The binder covered a surface of the ClpX-type ZB domain-containing protein from Planctomycetota made up of loops near the N terminus, short strands with their adjoining loops, and part of a helix near the C terminus. This surface mixed methionines and aromatic side chains with many acidic ones. Nothing was measured experimentally, and all structures and outcomes came from computational prediction.

Target sequence: MFREGANPDSMDMNDVLCDFCHAVWKEDIPMVEGHRGSCICGKCLRMAWGVVVSNKMNDSQGEATCRMCLEKREDPCYQSPAYEDALICRRCIRMSAHTLRIDDDGAWEMPERSDRVAE

Starting minibinder (94 residues): MKEKERLLKLVEKAEKRLKKGEDKSDIAKRFFISIRKLGKKMGIGDEDLQKLRKKSKNFKEFIKNSKKLAKILKKNPKDKELKKLAKEFIKKLQ

In silico complex, binder last:
């Protein structure tokens, strides 16, 4: 997301925020973009992975709109504890984690999963 | 390096969307995210990109300057010189 009131003619890279914690996207912070300028940082993605993938929990209370793909999802979602309308579905969590692993400069390592064959 | 070609394509896509009258805020949001990522891979960090942004009076001029930069980088066969070329280009602006 971008800072409230950011003007396209005056905004810069410091106006890019994580949708899930509103932290500023700085060069050394891992970040994945979704649709319409949505973003999740590596820290929030690790939390989302822990909730939805590792612990197989679902923070949504029904069909929810994923912030990253903008689709209504029946899949399990992580909900930001700070920003209740910021949800990310399991598919986007997995895709985002894969994207950050490919971007090795992003300082992201794929979280361990109990049900993976990679042992 | 494919990042040089991707940077030029990124700029050309942003120009095409502006010409089509698409929402300027959406175009800018996507462009800033993408150019930061491509710049990092080419050794052109946030400090250099912010200088380019500040030497551009508005978003349209930022796109134009980014296109000039992309063309300069694409013509250079030596990927090890991309940061130096970018700094020299940005220094000469205004």
């Amino acid at each position: 997301m971008f800072r409230e009131g950011a003007n396209p003619d005056s905004m810069d890279m410091n106006d890019v925020l994580c949708d899930f914690c509103h932290a500023v996207w700085k060069e050394d912070i891992p970040m994945v973009e979704g649709h319409r300028g949505s973003c999740i940082c590596g820290k929030c993605l690790r939390m989302a992975w822990g909730v939805v993938v590792s612990n197989k929990m679902n923070d949504s209370q029904g069909e929810a709109t994923c912030r990253m793909c903008l689709e209504k999802r029946e899949d399990p979602c992580y909900q930001s504890p700070a920003y209740e309308d910021a949800l990310i579905c399991r598919r986007c969590i997995r895709m985002s984690a894969h994207t950050l692993r490919i971007d090795d400069d992003g300082a992201w390592e794929m979280p361990e999963r109990s049900d993976r064959v990679a042992e | 390096m494919k990042e040089k070609e991707r940077l030029l394509k990124l700029v050309e896509k942003a120009e095409k969307r502006l010409k089509k009258g698409e929402d300027k805020s959406d175009i800018a949001k996507r462009f800033f995210i993408s150019i930061r990522k491509l710049g990092k891979k080419m050794g052109i960090g946030d400090e250099d990109l912010q200088k380019l942004r500040k030497k551009s009076k508005n978003f349209k001029e930022f796109i134009k300057n980014s296109k000039k930069l992309a063309k300069i980088l694409k013509k250079n066969p030596k990927d090890k010189e991309l940061k130096k070329l970018a700094k020299e280009f940005i220094k000469k602006l205004q």

The starting design could not be placed on the target with confidence. Each variant was made from the current lead, the best design up to that point, and compared with it. All mutations were in the binder.

## Variant 1: Lys24Asp

Lys24Asp left predicted affinity essentially unchanged. The new aspartate in helix 2 lay against target Pro8, but this contact brought no evident advantage, and the starting design remained the current lead.

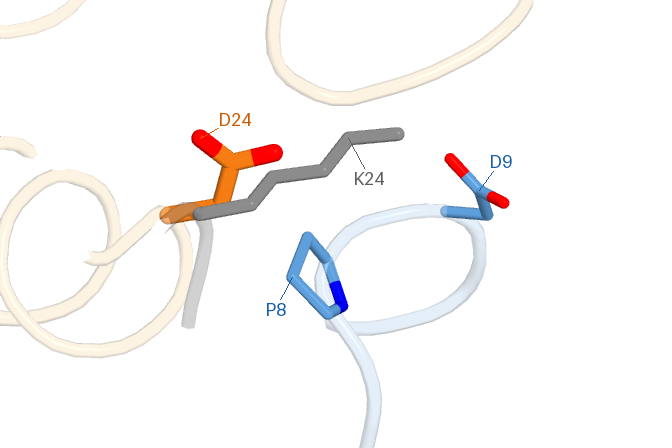
Lys24Asp is shown with the old side chain in gray, the new one in orange, and target Pro8 and Asp9 in blue. Only one of the repeated predictions is pictured each time, with dashes for its possible hydrogen bonds; the text goes by what most predictions agree on, which may be fewer bonds.

## Variant 2: Asp46Phe

With Asp46Phe, predicted affinity was far higher. Where the starting design had no reliable placement, the phenylalanine in helix 3 now rested against target Met13, Trp25, Lys26 and Glu27, and its backbone formed a hydrogen bond to Glu27. An aromatic ring probably suited the methionine and tryptophan much better than a carboxylate, which is costly to bury and may also have been repelled by the glutamate. This variant became the current lead.

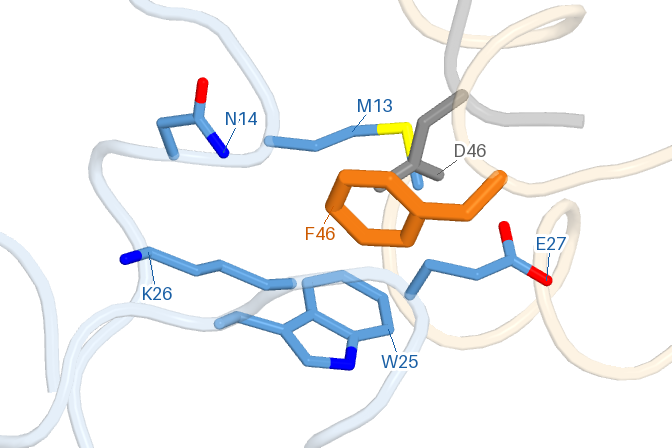
Asp46Phe is shown with target Met13, Asn14, Trp25, Lys26 and Glu27.

## Variant 3: Gln50Trp

The Gln50Trp variant was predicted to bind far worse. In helix 3 of the current lead, Gln50 had hydrogen-bonded to target Asp12, Asn14 and the backbone of Met13. With tryptophan, the binder's placement became uncertain, perhaps because the bulky ring could not fit where the slender amide had.

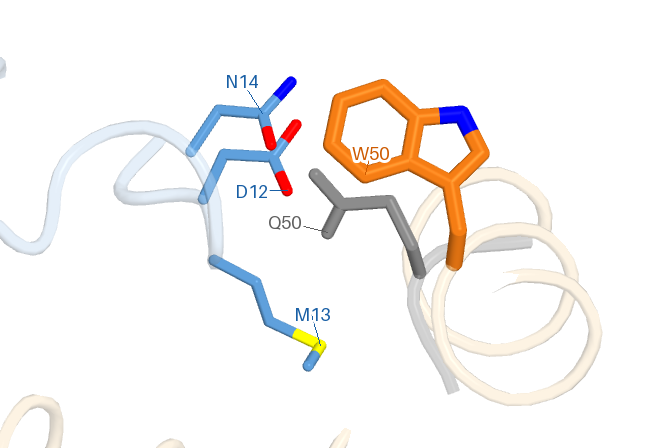
Gln50Trp is shown beside target Asp12, Met13 and Asn14.

## Variant 4: Ile33Lys+Gln50Lys

Ile33Lys+Gln50Lys was expected to hurt binding severely. Ile33 in helix 2 had lain against target Trp25 and Glu33, so the pair altered a nonpolar contact as well as the hydrogen-bonding glutamine, and no reliable complex emerged. Extra positive charge was evidently not enough on this acidic surface, although the effects of the two mutations could not be separated.

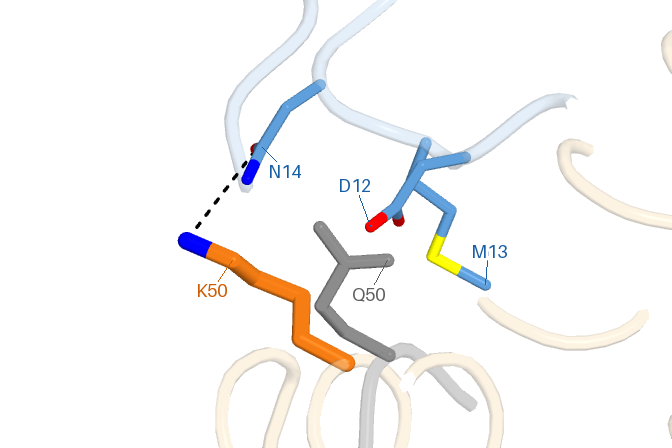
The Gln50Lys mutation is shown with target Asp12, Met13 and Asn14.

## Variant 5: Asp26Glu

Asp26Glu made little difference to predicted affinity and was not kept. Both side chains at this helix 2 position only grazed target Arg36, so the extra methylene preserved the charge without building a firmer contact.

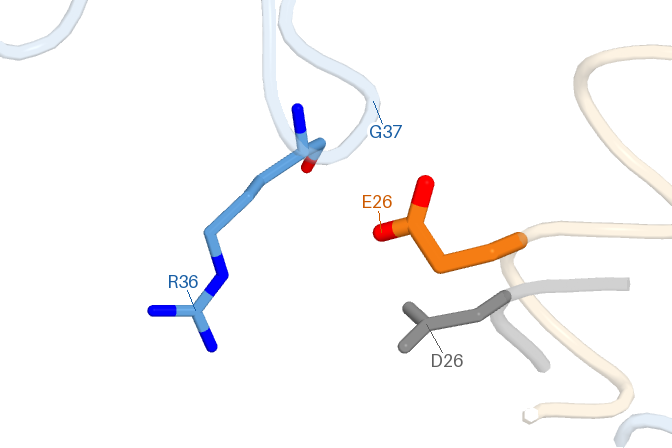
Asp26Glu is shown near target Arg36 and Gly37.

## Variant 6: Phe46Glu

Predicted affinity was far lower with Phe46Glu. The ring that had met target Met13 and Trp25 was gone, and the binder no longer had a well-defined position. Together with the original aspartate, this suggested that the patch was poorly suited to an acidic side chain.

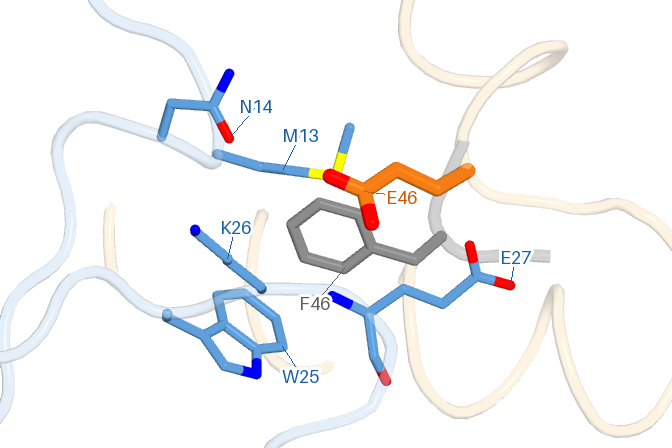
Phe46Glu is shown among target Met13, Asn14, Trp25, Lys26 and Glu27.

## Variant 7: Arg53His

Arg53His gave a design predicted to bind much worse. From helix 3, Arg53 had hydrogen-bonded to the backbone of target Asp9 and Met11 while lying against Asp12. The histidine variant could not be placed reliably, plausibly because its shorter, mostly neutral side chain could not span those backbone groups.

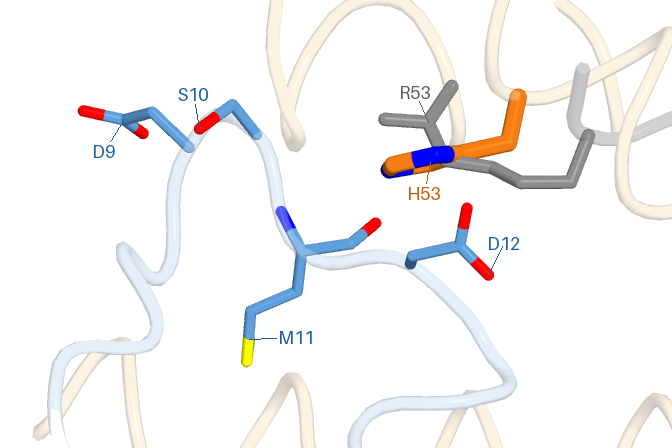
Arg53His is shown with target Asp9, Ser10, Met11 and Asp12.

## Variant 8: Lys24Tyr

Lys24Tyr lowered predicted affinity. In the current lead, Lys24 had touched target Pro8 and formed a salt bridge with Asp9. Tyrosine contacted both but could not pair charges, which probably explained the decline; binder Gln50 also lost its packing against target Asp12. The earlier neutral result for Lys24Asp came from a design with no established salt bridge to lose.

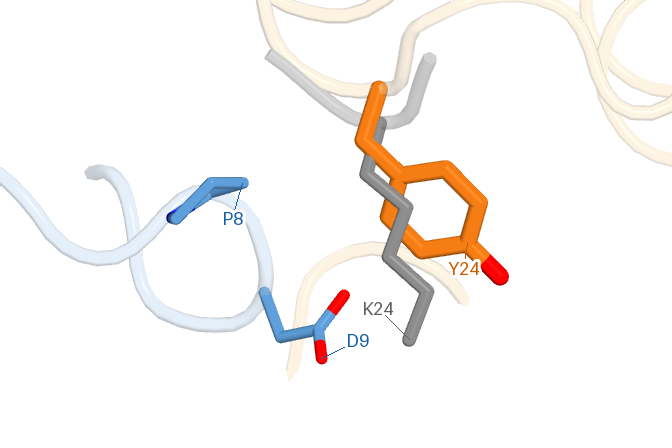
Lys24Tyr is shown beside target Pro8 and Asp9.

## Variant 9: Phe46Leu

The Phe46Leu variant had much lower predicted affinity. Leucine retained the contact with target Met13 and the backbone hydrogen bond to Glu27, but no longer packed against Trp25, Lys26 or Glu27. Contacts of binder Ile33 and Lys37 shifted, and binder Phe59 lost its backbone hydrogen bond with target Asp9. Hydrophobicity alone therefore seemed insufficient, with the ring's size and flat face likely to matter.

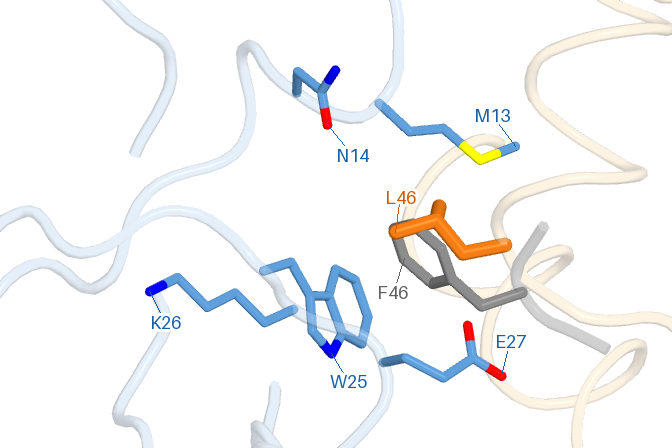
Phe46Leu is shown with target Met13, Asn14, Trp25, Lys26 and Glu27.

## Variant 10: Phe46Glu+Gln50Asn

Phe46Glu+Gln50Asn was expected to hurt binding greatly. The pair removed the aromatic ring and shortened the amide that had reached target Asp12 and Asn14, leaving no dependable placement. Because Phe46Glu alone had a similar effect, the result said little about asparagine.

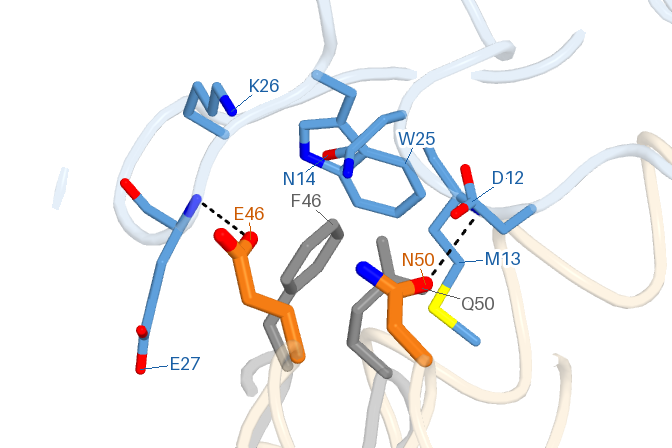
Phe46Glu+Gln50Asn is shown with target Asp12 to Asn14 and Trp25 to Glu27.

## Variant 11: Lys16Glu+Phe46Glu

With Lys16Glu+Phe46Glu, the design was predicted to bind far worse. Lys16 in helix 1 had made no consistent contact with the target. Replacing Phe46 was probably sufficient to account for the uncertain placement, and the contribution of Lys16Glu remained unknown.

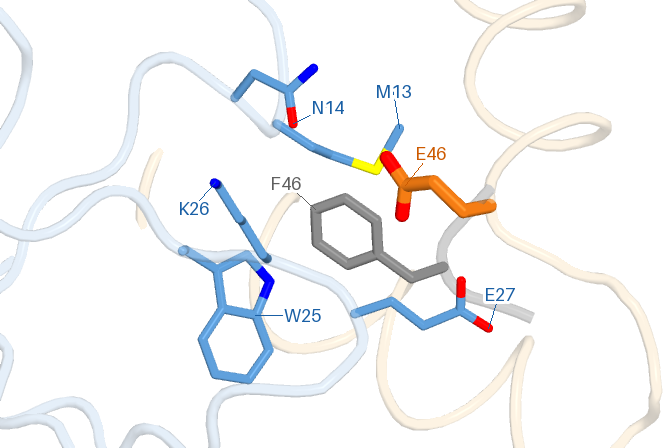
The Phe46Glu mutation is shown near target Met13, Asn14, Trp25, Lys26 and Glu27.

## Variant 12: Asn58Leu

Asn58Leu sharply lowered predicted affinity. Asn58, in the loop before helix 4, had only brushed target Asp9, yet the leucine variant had no reliable binding position. So slight a contact did not explain the loss.

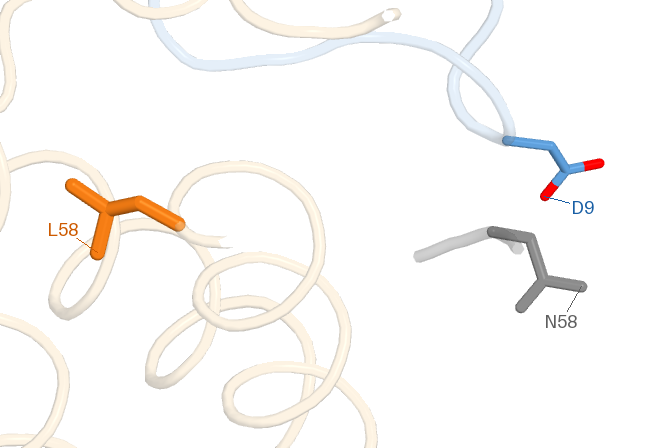
Asn58Leu is shown near target Asp9, with the variant superimposed on the earlier design's pose.

## Variant 13: Asn58His

The Asn58His variant was predicted to bind about as well as the current lead and was not retained. Histidine made fuller contact with target Asp9. Elsewhere, gains accompanied losses: binder Arg36, for example, exchanged a salt bridge with target Glu27 for a hydrogen bond to the backbone of target Lys26. Tolerance of histidine but not leucine suggested that this loop position preferred a polar side chain.

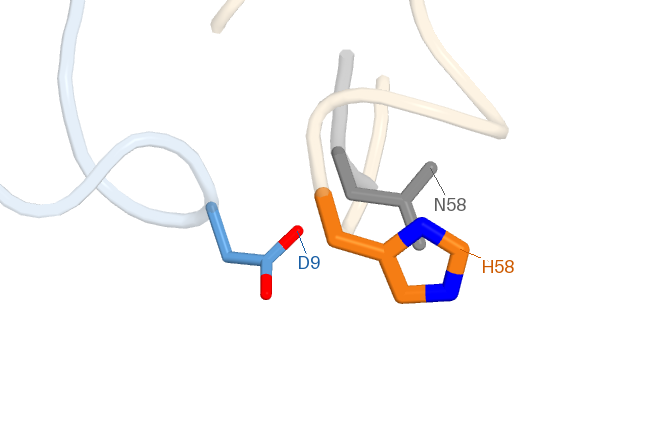
Asn58His is shown beside target Asp9.

## Variant 14: Lys29Leu

Predicted affinity stayed about level with Lys29Leu. Lysine in helix 2 had contacted target Phe2 and Gly37, and leucine added Met1 and Val16. Binder Arg36 and Phe46, however, lost their salt bridge and hydrogen bond, respectively, to target Glu27, which may have offset the broader nonpolar contact. The mutation was not kept.

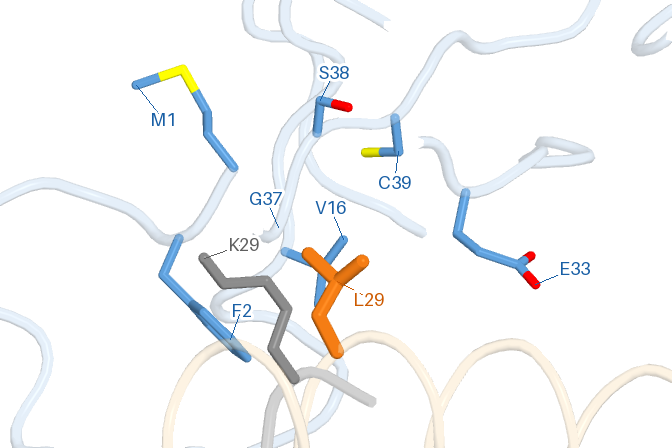
Lys29Leu is shown with target residues including Met1, Phe2, Val16 and Gly37.

## Variant 15: Ala28Ile+Lys29Val

Ala28Ile+Lys29Val was expected to help binding. In helix 2, Ala28 had touched target Phe2, whereas isoleucine reached Pro8 and Met11; valine preserved the lysine's contacts with target Phe2 and Gly37. Binder Asp26 and Arg30 gained hydrogen bonds to the backbone of target Arg36 and Gly34, respectively, although binder Gln50 lost those to target Asp12 and Met13. The branched side chains may have fitted this nonpolar patch more closely, but neither was tested alone. Both joined Phe46 in the new current lead.

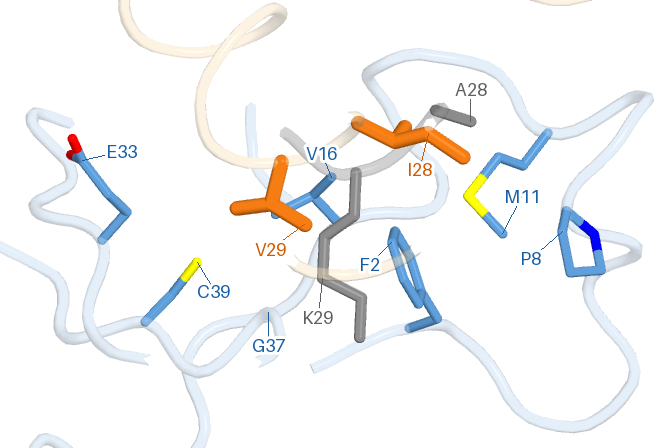
Ala28Ile+Lys29Val is shown with target residues including Phe2, Pro8, Met11, Val16 and Gly37.

## Variant 16: Asn58Leu

Introduced into the updated lead, Asn58Leu again gave far lower predicted affinity. Asparagine had still made only a glancing contact with target Asp9, and leucine again left the placement uncertain. The contacts offered no explanation, though one possibility was a disturbance of the loop leading into helix 4.

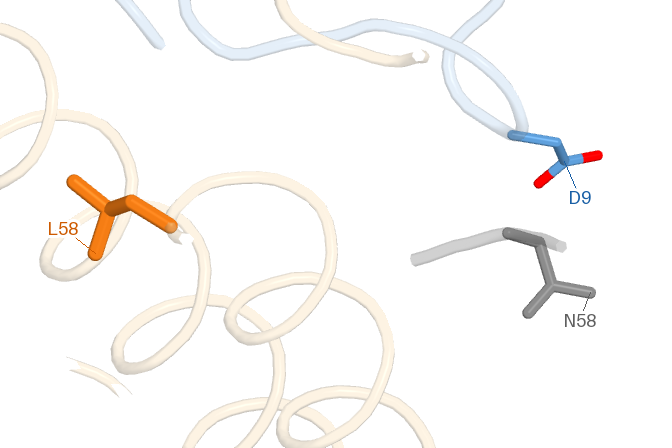
Asn58Leu is overlaid on the earlier design's pose, next to target Asp9.

## Variant 17: Arg36Tyr

The Arg36Tyr variant was predicted to bind far better. Binder Arg36 in helix 2 had rested on target Trp25 and engaged Glu27 through a salt bridge and a hydrogen bond to its backbone. Tyrosine kept the Trp25 contact, added target Met13 and hydrogen-bonded to the backbone of target Asp28. Binder Lys40 gained a salt bridge with that aspartate, and binder Lys37 a hydrogen bond to the backbone of target Met31. Binder Gln50 recovered its hydrogen bond to target Asp12 but lost packing against Met13. A further ring on the patch occupied by Phe46, with a hydroxyl available for hydrogen bonding, probably outweighed the lost charge pair. The mutation was kept.

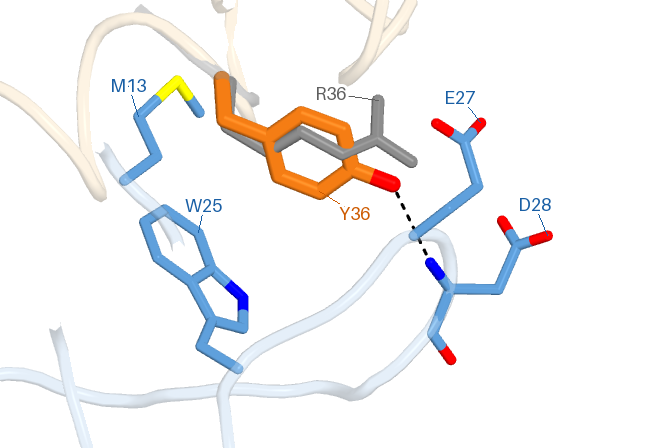
Arg36Tyr is shown with target Met13, Trp25, Glu27 and Asp28.

## Final design and target preferences

The best design overall carried Ala28Ile+Lys29Val+Arg36Tyr+Asp46Phe. It had a confidently modelled interface and was predicted to bind far better than the starting design.

Final sequence: MKEKERLLKLVEKAEKRLKKGEDKSDIIVRFFISIYKLGKKMGIGFEDLQKLRKKSKNFKEFIKNSKKLAKILKKNPKDKELKKLAKEFIKKLQ

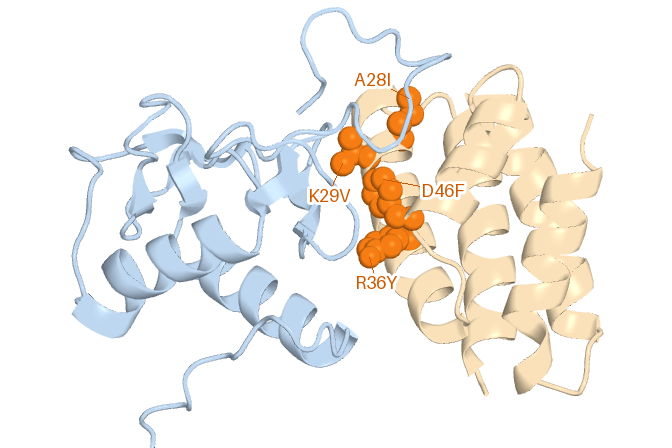
The final complex is shown with the target in pale blue, the binder in pale orange, and side chains that differ from the start as orange spheres.

The predictions favored aromatic side chains at binder positions 36 and 46, covering target Met13 and Trp25 alongside binder Phe32, with Ile33 also meeting the tryptophan. They favored branched nonpolar residues at positions 28 and 29, taken together, against target Phe2, Pro8, Met11 and Val16. Around these patches, the preferred polar residues were Lys24 for a salt bridge to target Asp9, Gln50 for a hydrogen bond to target Asp12, and Arg53 for the backbone of target Asp9 to Met11.

The same predictions argued against an acidic residue or leucine at binder position 46, tryptophan at 50, histidine at 53, tyrosine at 24 and leucine at 58. Aromatic rings were thus expected to help on the methionine and tryptophan patch, but to hurt where they displaced polar contacts with the target's acidic N-terminal loop.